Interviewer: What surface does this nanobody cover?

Designer: A stretch of helices, strands and loops on a DUF427 domain-containing protein from leotiomyceta, with both nonpolar patches and acidic side chains.

Interviewer: The target sequence, possibly one domain of that protein, is: MQKITGMFHHHHDKDKSGSSHHATASINGTNIADANSYEFVEGTIYFPLSSLKDAESLLVPSNKQYTCPWKGESQYYDLQVGGQTYKDAAWAYPTPLAKAAHIKDHIAFDRSIVKTEKH

The starting nanobody is: QVQLQESGGGLVQAGGSLRLSCTTSGFGFRLFLLSWFRQAPGEEREFVGAIRGSDNTTYYADSVKGRFTISRDNAKNTFYLQMNSLKTEDTAVYYCAALAKNLSTGEIPFYWGQGTQVTVSS

The two are predicted to dock like this:
């Protein structure tokens, strides 16, 4: 069981996928996401919302607006971590256009605020 | 799965009030956020406000703060947007939305209603 492809480039199946697709996010030393899969789009890691630690407390909707020509309308969030609020530190595409369907139910972080790593 | 249905839209004069309702249905989920958004013709969709499922903390966009109030009636599985002191710039299609955890899969999808029109005439 394993895989590749770039399947071969990454080996084969789960190993390649797991190794190539493990990502974490933290802010001021607090782990806020730990994902066994992610999407990588325009140099940015998109984490499944299910990979967020304590998503219910973490996400606060914000008014910041941006519409991407090919991803669609974004939703920005402040992050609440350890009693601190980090303005506009994350965004998602809740109704992505067809070319961005793969990032539906995913969230990305502002790397000037949140440390993200691929493992 | 979560289903959302808005109601209560219509035509109202500036300075007036209107209450929108969003009924949630389905089972096997935990609601994280229940939100209102709006979209005027030719504009981007704009966050209006939200209520947190766990403790009913409310959040509002600056443009509506003090005029709009979100509340919940858990017995009816309904949350409301009370809009007071309406202005013509509040004219838009209003959407309810939910961020909710599917308790059987652990996924946290977005759910959207179909929208209801609010028109504020001068």
């Amino acid at each position: 069981m394993q895989k590749i492809t770039g399947m071969f480039h990454h080996h084969h199946d789960k190993d390649k996928s797991g190794s190539s697709h493990h990502a974490t996010a933290s802010i001021n030393g607090t782990n806020i996401a730990d994902a066994n899969s992610y999407e990588f789009v325009e140099g940015t890691i998109y984490f499944p919302l299910s990979s967020l630690k304590d998503a219910e407390s973490l996400l606060v909707p914000s008014n910041k607006q941006y519409t991407c020509p090919w991803k669609g309308e974004s939703q920005y969030y402040d992050l609440q971590v350890g009693g601190q609020t980090y303005k506009d530190a994350a965004w998602a595409y809740p109704t992505p256009l067809a070319k961005a369907a793969h990032i539906k139910d995913h969230i990305a972080f502002d790397r000037s605020i949140v440390k993200t790593e691929k493992h | 799965q979560v289903q959302l249905q808005e109601s209560g839209g219509g035509l109202v004069q500036a300075g007036g009030s209107l209450r929108l309702s969003c009924t949630t249905s389905g089972f096997g989920f935990r609601l994280f956020l229940l939100s209102w958004f709006r979209q005027a013709p030719g504009e981007e969709r704009e966050f209006v406000g939200a209520i947190r499922g766990s403790d009913n903390t409310t959040y509002y966009a600056d443009s509506v703060k003090g005029r709009f109030t979100i509340s919940r009636d858990n017995a009816k599985n309904t949350f409301y947007l009370q809009m007071n002191s309406l202005k013509t710039e509040d004219t838009a299609v209003y959407y309810c939305a939910a961020l909710a955890k599917n308790l059987s899969t652990g996924e946290i999808p977005f759910y959207w209603g179909q929208g209801t029109q609010v028109t504020v005439s001068s």

What kind of evidence do we have?

Designer: All structures and binding outcomes here are computed predictions, and none has been measured. Numbering runs sequentially along each chain, without an antibody scheme.

Interviewer: Round one is R30K. In the binder's CDR1, Arg30 forms a salt bridge with target Glu56. What happens?

Designer: The predicted effect is positive, and this becomes the running best. Lys30 makes the same salt bridge, so the contacts don't explain the gain.

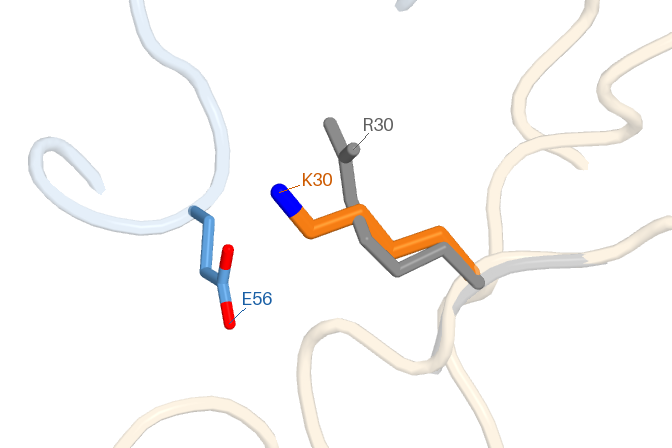
R30K beside target Glu56, with the old side chain gray, the new one orange and target residues blue. Only one of the repeated predictions is pictured each time, with dashes for its possible hydrogen bonds; some don't hold up in repeat predictions, and the text doesn't count them.

Interviewer: Next is F110V, in CDR3. Phe110 rests against target Leu49, Ala92, Pro94 and Asp105, and its backbone hydrogen-bonds to that aspartate.

Designer: This is a far poorer predicted binder than the running best. No reliable bound arrangement emerges, so new contacts can't be described. Valine is probably too small to span the patch.

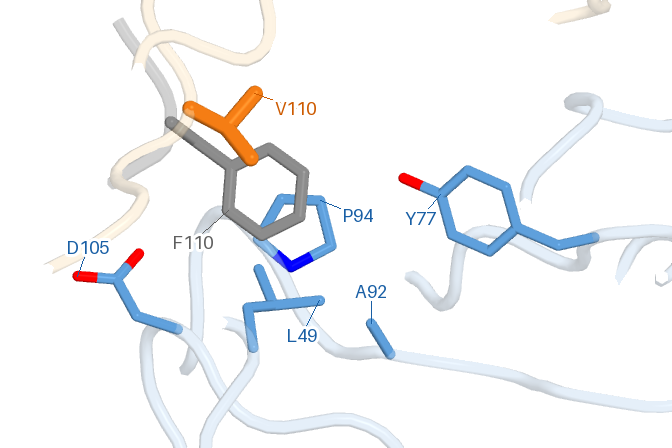
F110V with target Leu49, Tyr77, Ala92, Pro94 and Asp105.

Interviewer: And F110W, replacing the same phenylalanine on that patch?

Designer: The predicted effect is strongly negative, again without a trustworthy placement. Tryptophan may be too bulky. Together with valine, it suggests that the site needs phenylalanine's particular size and shape, and Phe110 stays.

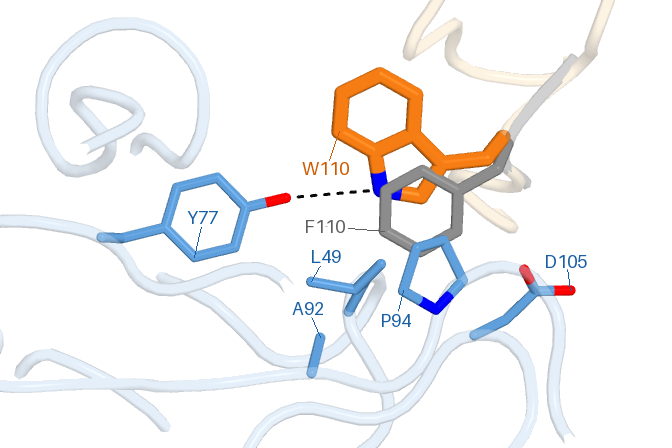
F110W with target Leu49, Tyr77, Ala92, Pro94 and Asp105.

Interviewer: What about F32L? In CDR1, Phe32 lies against Ala55 and Glu56 on a target helix.

Designer: It is predicted to bind much more tightly and becomes the running best. Leu32 packs against Glu56 alone, while binder Arg45 gains a hydrogen bond to the backbone of target Ser74. A smaller side chain may let the whole nanobody settle better.

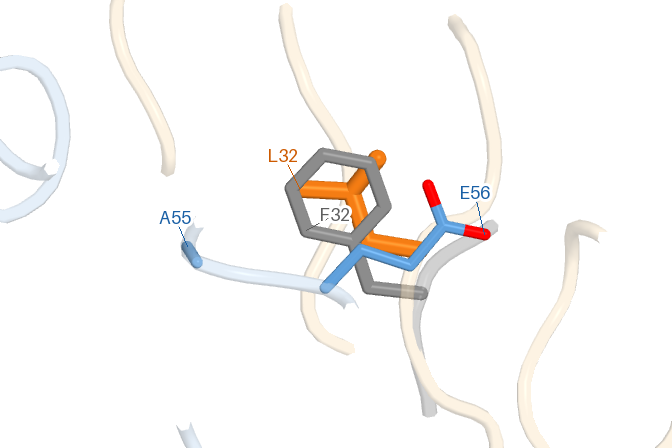
F32L beside target Ala55 and Glu56.

Interviewer: Round five is G53Q, in CDR2, where Gly53 only grazes target Glu56.

Designer: That gives a much poorer predicted binder, so glycine stays. Gln53 hardly reaches Glu56 either. Binder Tyr59 gains contact with target Pro61, but binder Arg45 loses its bonds to target Gln65, Glu73 and Ser74. Perhaps the loop needs glycine's flexibility, and changing it shifts the nanobody.

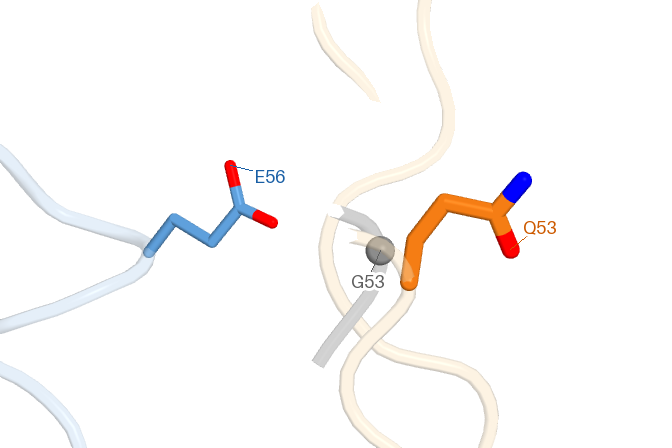
G53Q near target Glu56.

Interviewer: How does E107Q fare? Glu107, in CDR3, just brushes target Ser50.

Designer: Predicted binding is essentially unchanged, and the running best stands. Gln107 is equally peripheral, which suggests the charge matters little here.

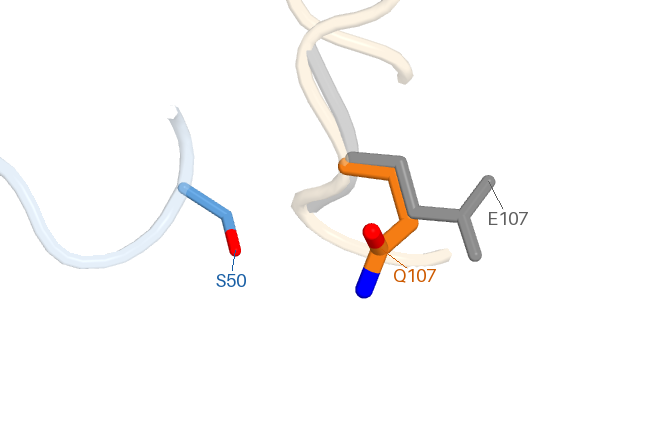
E107Q near target Ser50.

Interviewer: Then Y59F, in CDR2, where Tyr59 leans on target Val60.

Designer: The predicted effect is neutral, so the mutation isn't kept. Phe59 holds the same contact, implying that the ring serves without its hydroxyl.

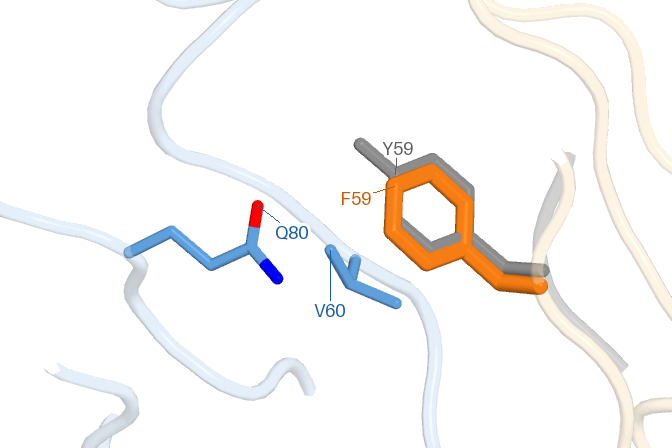
Y59F with target Val60 and Gln80.

Interviewer: Round eight is R52Q. In the running best, CDR2's Arg52 lies against target Glu56, hydrogen-bonding to its backbone and to target Gln80.

Designer: It is predicted to bind much more weakly and is dropped. Gln52 keeps the backbone bond but loses the packing and the Gln80 bond, and binder Arg45 lets go of target Ser74. Glutamine probably lacks the reach to bridge Glu56 and Gln80.

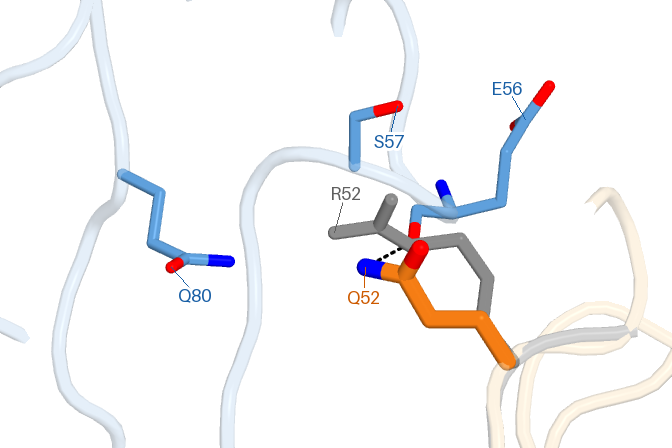
R52Q with target Glu56, Ser57 and Gln80.

Interviewer: What does L32P do, given that binder Leu32 sits against target Glu56?

Designer: Its predicted effect is strongly negative, so leucine remains. Pro32 scarcely meets Glu56, and binder Trp112 loses contact with target Thr95. Proline's constrained backbone may distort CDR1.

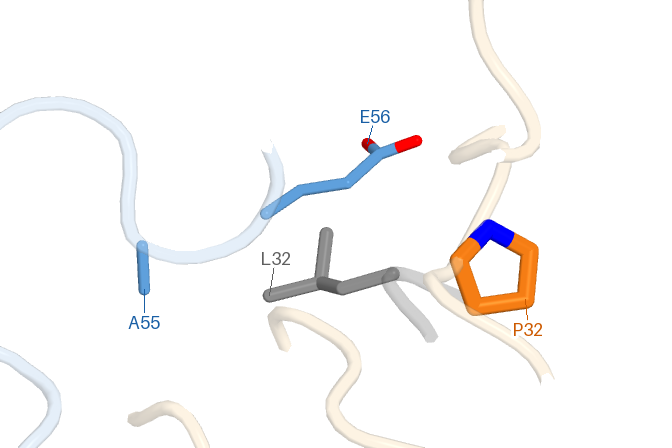
L32P beside target Ala55 and Glu56.

Interviewer: Round ten, E107S, returns to the binder glutamate that skims target Ser50.

Designer: It is predicted to bind about as well, and isn't adopted. Ser107 also makes only glancing contact. As with glutamine, this side chain seems to contribute little.

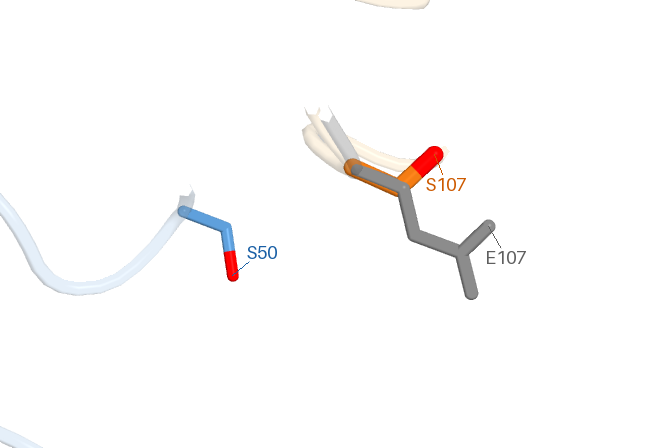
E107S near target Ser50.

Interviewer: And P109S? In CDR3, Pro109 has marginal contact with target Asp105.

Designer: This is a better predicted binder and the new running best. Ser109 hydrogen-bonds to Asp105. That plausibly explains the gain, since serine can donate a hydrogen bond to a carboxylate and proline cannot.

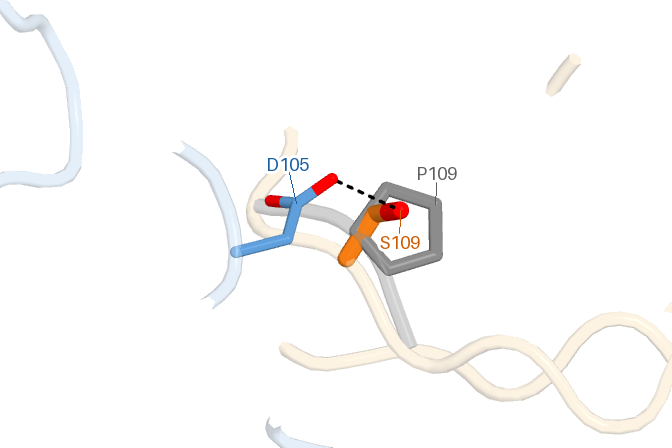
P109S beside target Asp105.

Interviewer: Next comes L33E, in CDR1. Leu33 covers Pro61 on a target strand.

Designer: The design is predicted to bind far more weakly and is set aside. Glu33 still meets Pro61, but the binder's framework Phe37, which touches that proline in the running best, no longer does. Burying a charge in this nonpolar cluster is probably costly.

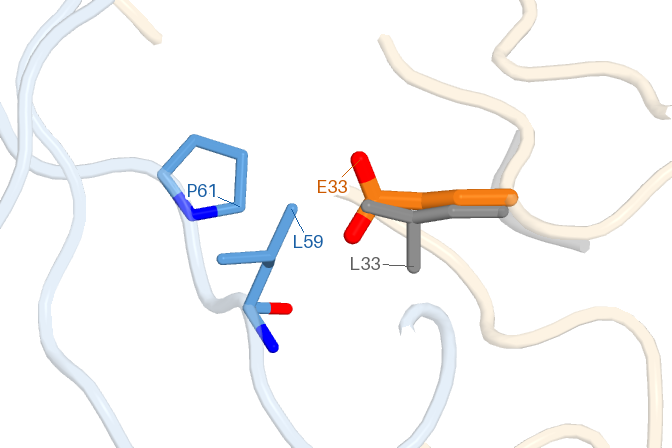
L33E with target Leu59 and Pro61.

Interviewer: What about L32T, again replacing the binder leucine against target Glu56?

Designer: It is a much poorer predicted binder, so Leu32 stays. Thr32 still contacts Glu56, but binder Arg52 and Ser54 lose backbone-mediated hydrogen bonds with that residue, and binder Arg45 loses target Ser74. Given phenylalanine and proline too, leucine's size and shape seem to seat the surrounding interface best.

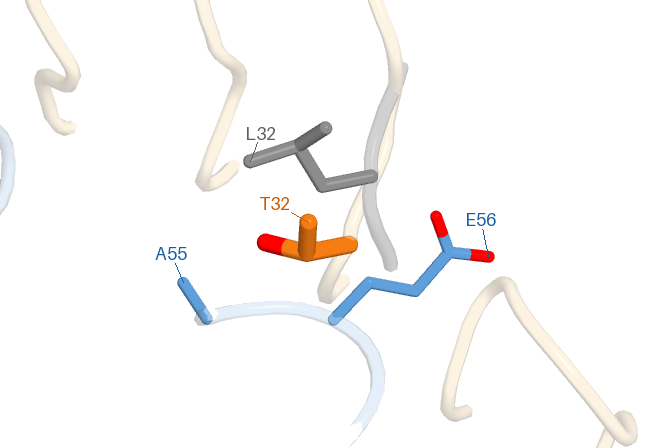
L32T beside target Ala55 and Glu56.

Interviewer: Round fourteen is S35G. Ser35, in CDR1, lightly brushes target Pro61.

Designer: The predicted effect is neutral, leaving the running best in place. Gly35 has no consistent target contact, and binder Phe37 comes off Pro61. That contact alone therefore seems unlikely to explain the L33E result.

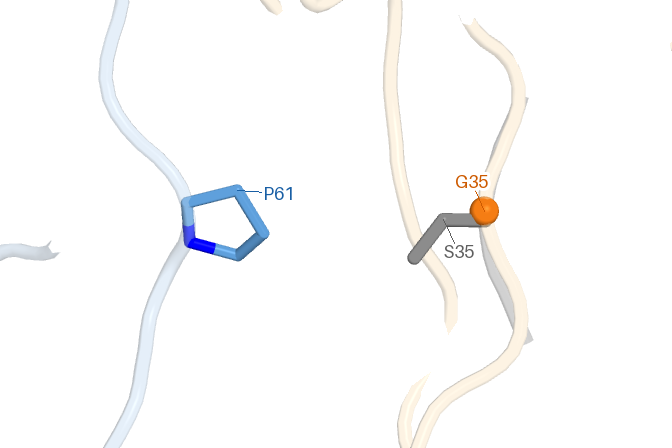
S35G near target Pro61.

Interviewer: K30R restores the binder's original arginine. In the running best, Lys30 now only grazes target Glu56.

Designer: Predicted binding is about the same, so lysine stays. Arg30 regains the salt bridge, while binder Phe37 loses target Pro61 and binder Arg45 loses target Ser74. These changes may cancel, and lysine's earlier advantage may depend on the surrounding sequence.

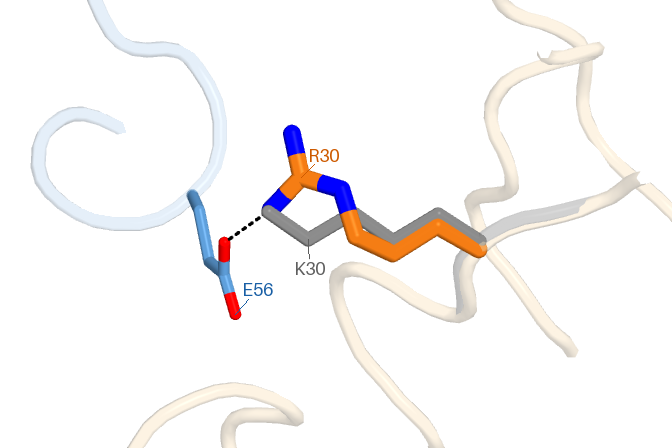
K30R beside target Glu56.

Interviewer: And S54K? In CDR2, Ser54 hydrogen-bonds to target Glu56 through its backbone and side chain.

Designer: The predicted effect is neutral, and serine is retained. Lys54 keeps the backbone bond, lies along Glu56, forms a salt bridge with target Asp54 and hydrogen-bonds to target Ser57. The costs of losing serine's side-chain bond and ordering a flexible lysine may offset those additions.

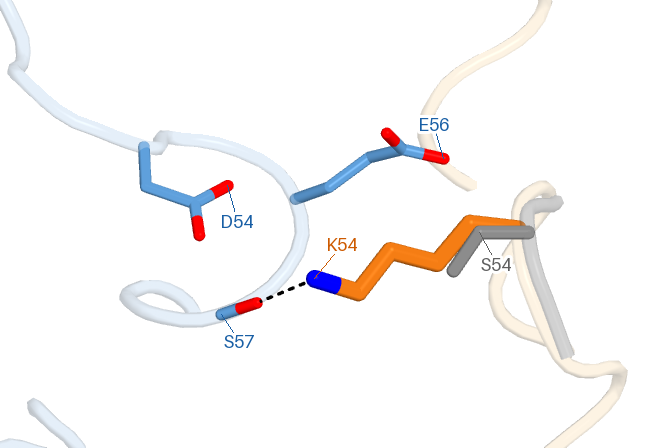
S54K with target Asp54, Glu56 and Ser57.

Interviewer: Which design is best overall?

Designer: The one carrying R30K, F32L and P109S. It is a far better predicted binder than the start, with a confidently modelled interface.

Its sequence is: QVQLQESGGGLVQAGGSLRLSCTTSGFGFKLLLLSWFRQAPGEEREFVGAIRGSDNTTYYADSVKGRFTISRDNAKNTFYLQMNSLKTEDTAVYYCAALAKNLSTGEISFYWGQGTQVTVSS

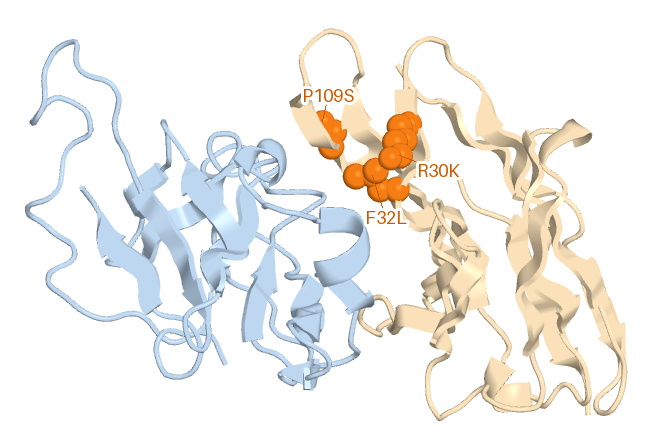
The final complex, with the target pale blue, the binder pale orange and side chains that differ from the start as orange spheres.

Interviewer: So what does this target want from a binder?

Designer: The predictions favor closely fitted nonpolar side chains: phenylalanine at binder position 110 against target Leu49, Ala92 and Pro94, leucine at 32 against target Glu56, and leucine at 33 over target Pro61. They also favor arginine at 52 to link target Glu56 and Gln80, glycine at 53, and a small hydrogen-bond donor at 109 for target Asp105.

The framework takes part too, though no mutation probes it directly. Binder Arg45 pairs with target Glu73, while binder Phe37 and Phe47 meet target Pro61 and binder Trp112 meets target Pro94. Binder positions 35, 54, 59 and 107 tolerate the substitutions tried, and in the final design position 30 accepts lysine or arginine.

The predictions argue against resizing Phe110, shortening Arg52, putting glutamine at 53, placing a negative charge at 33, or using phenylalanine, proline or threonine at 32. They also caution against assuming that an extra salt bridge improves a design.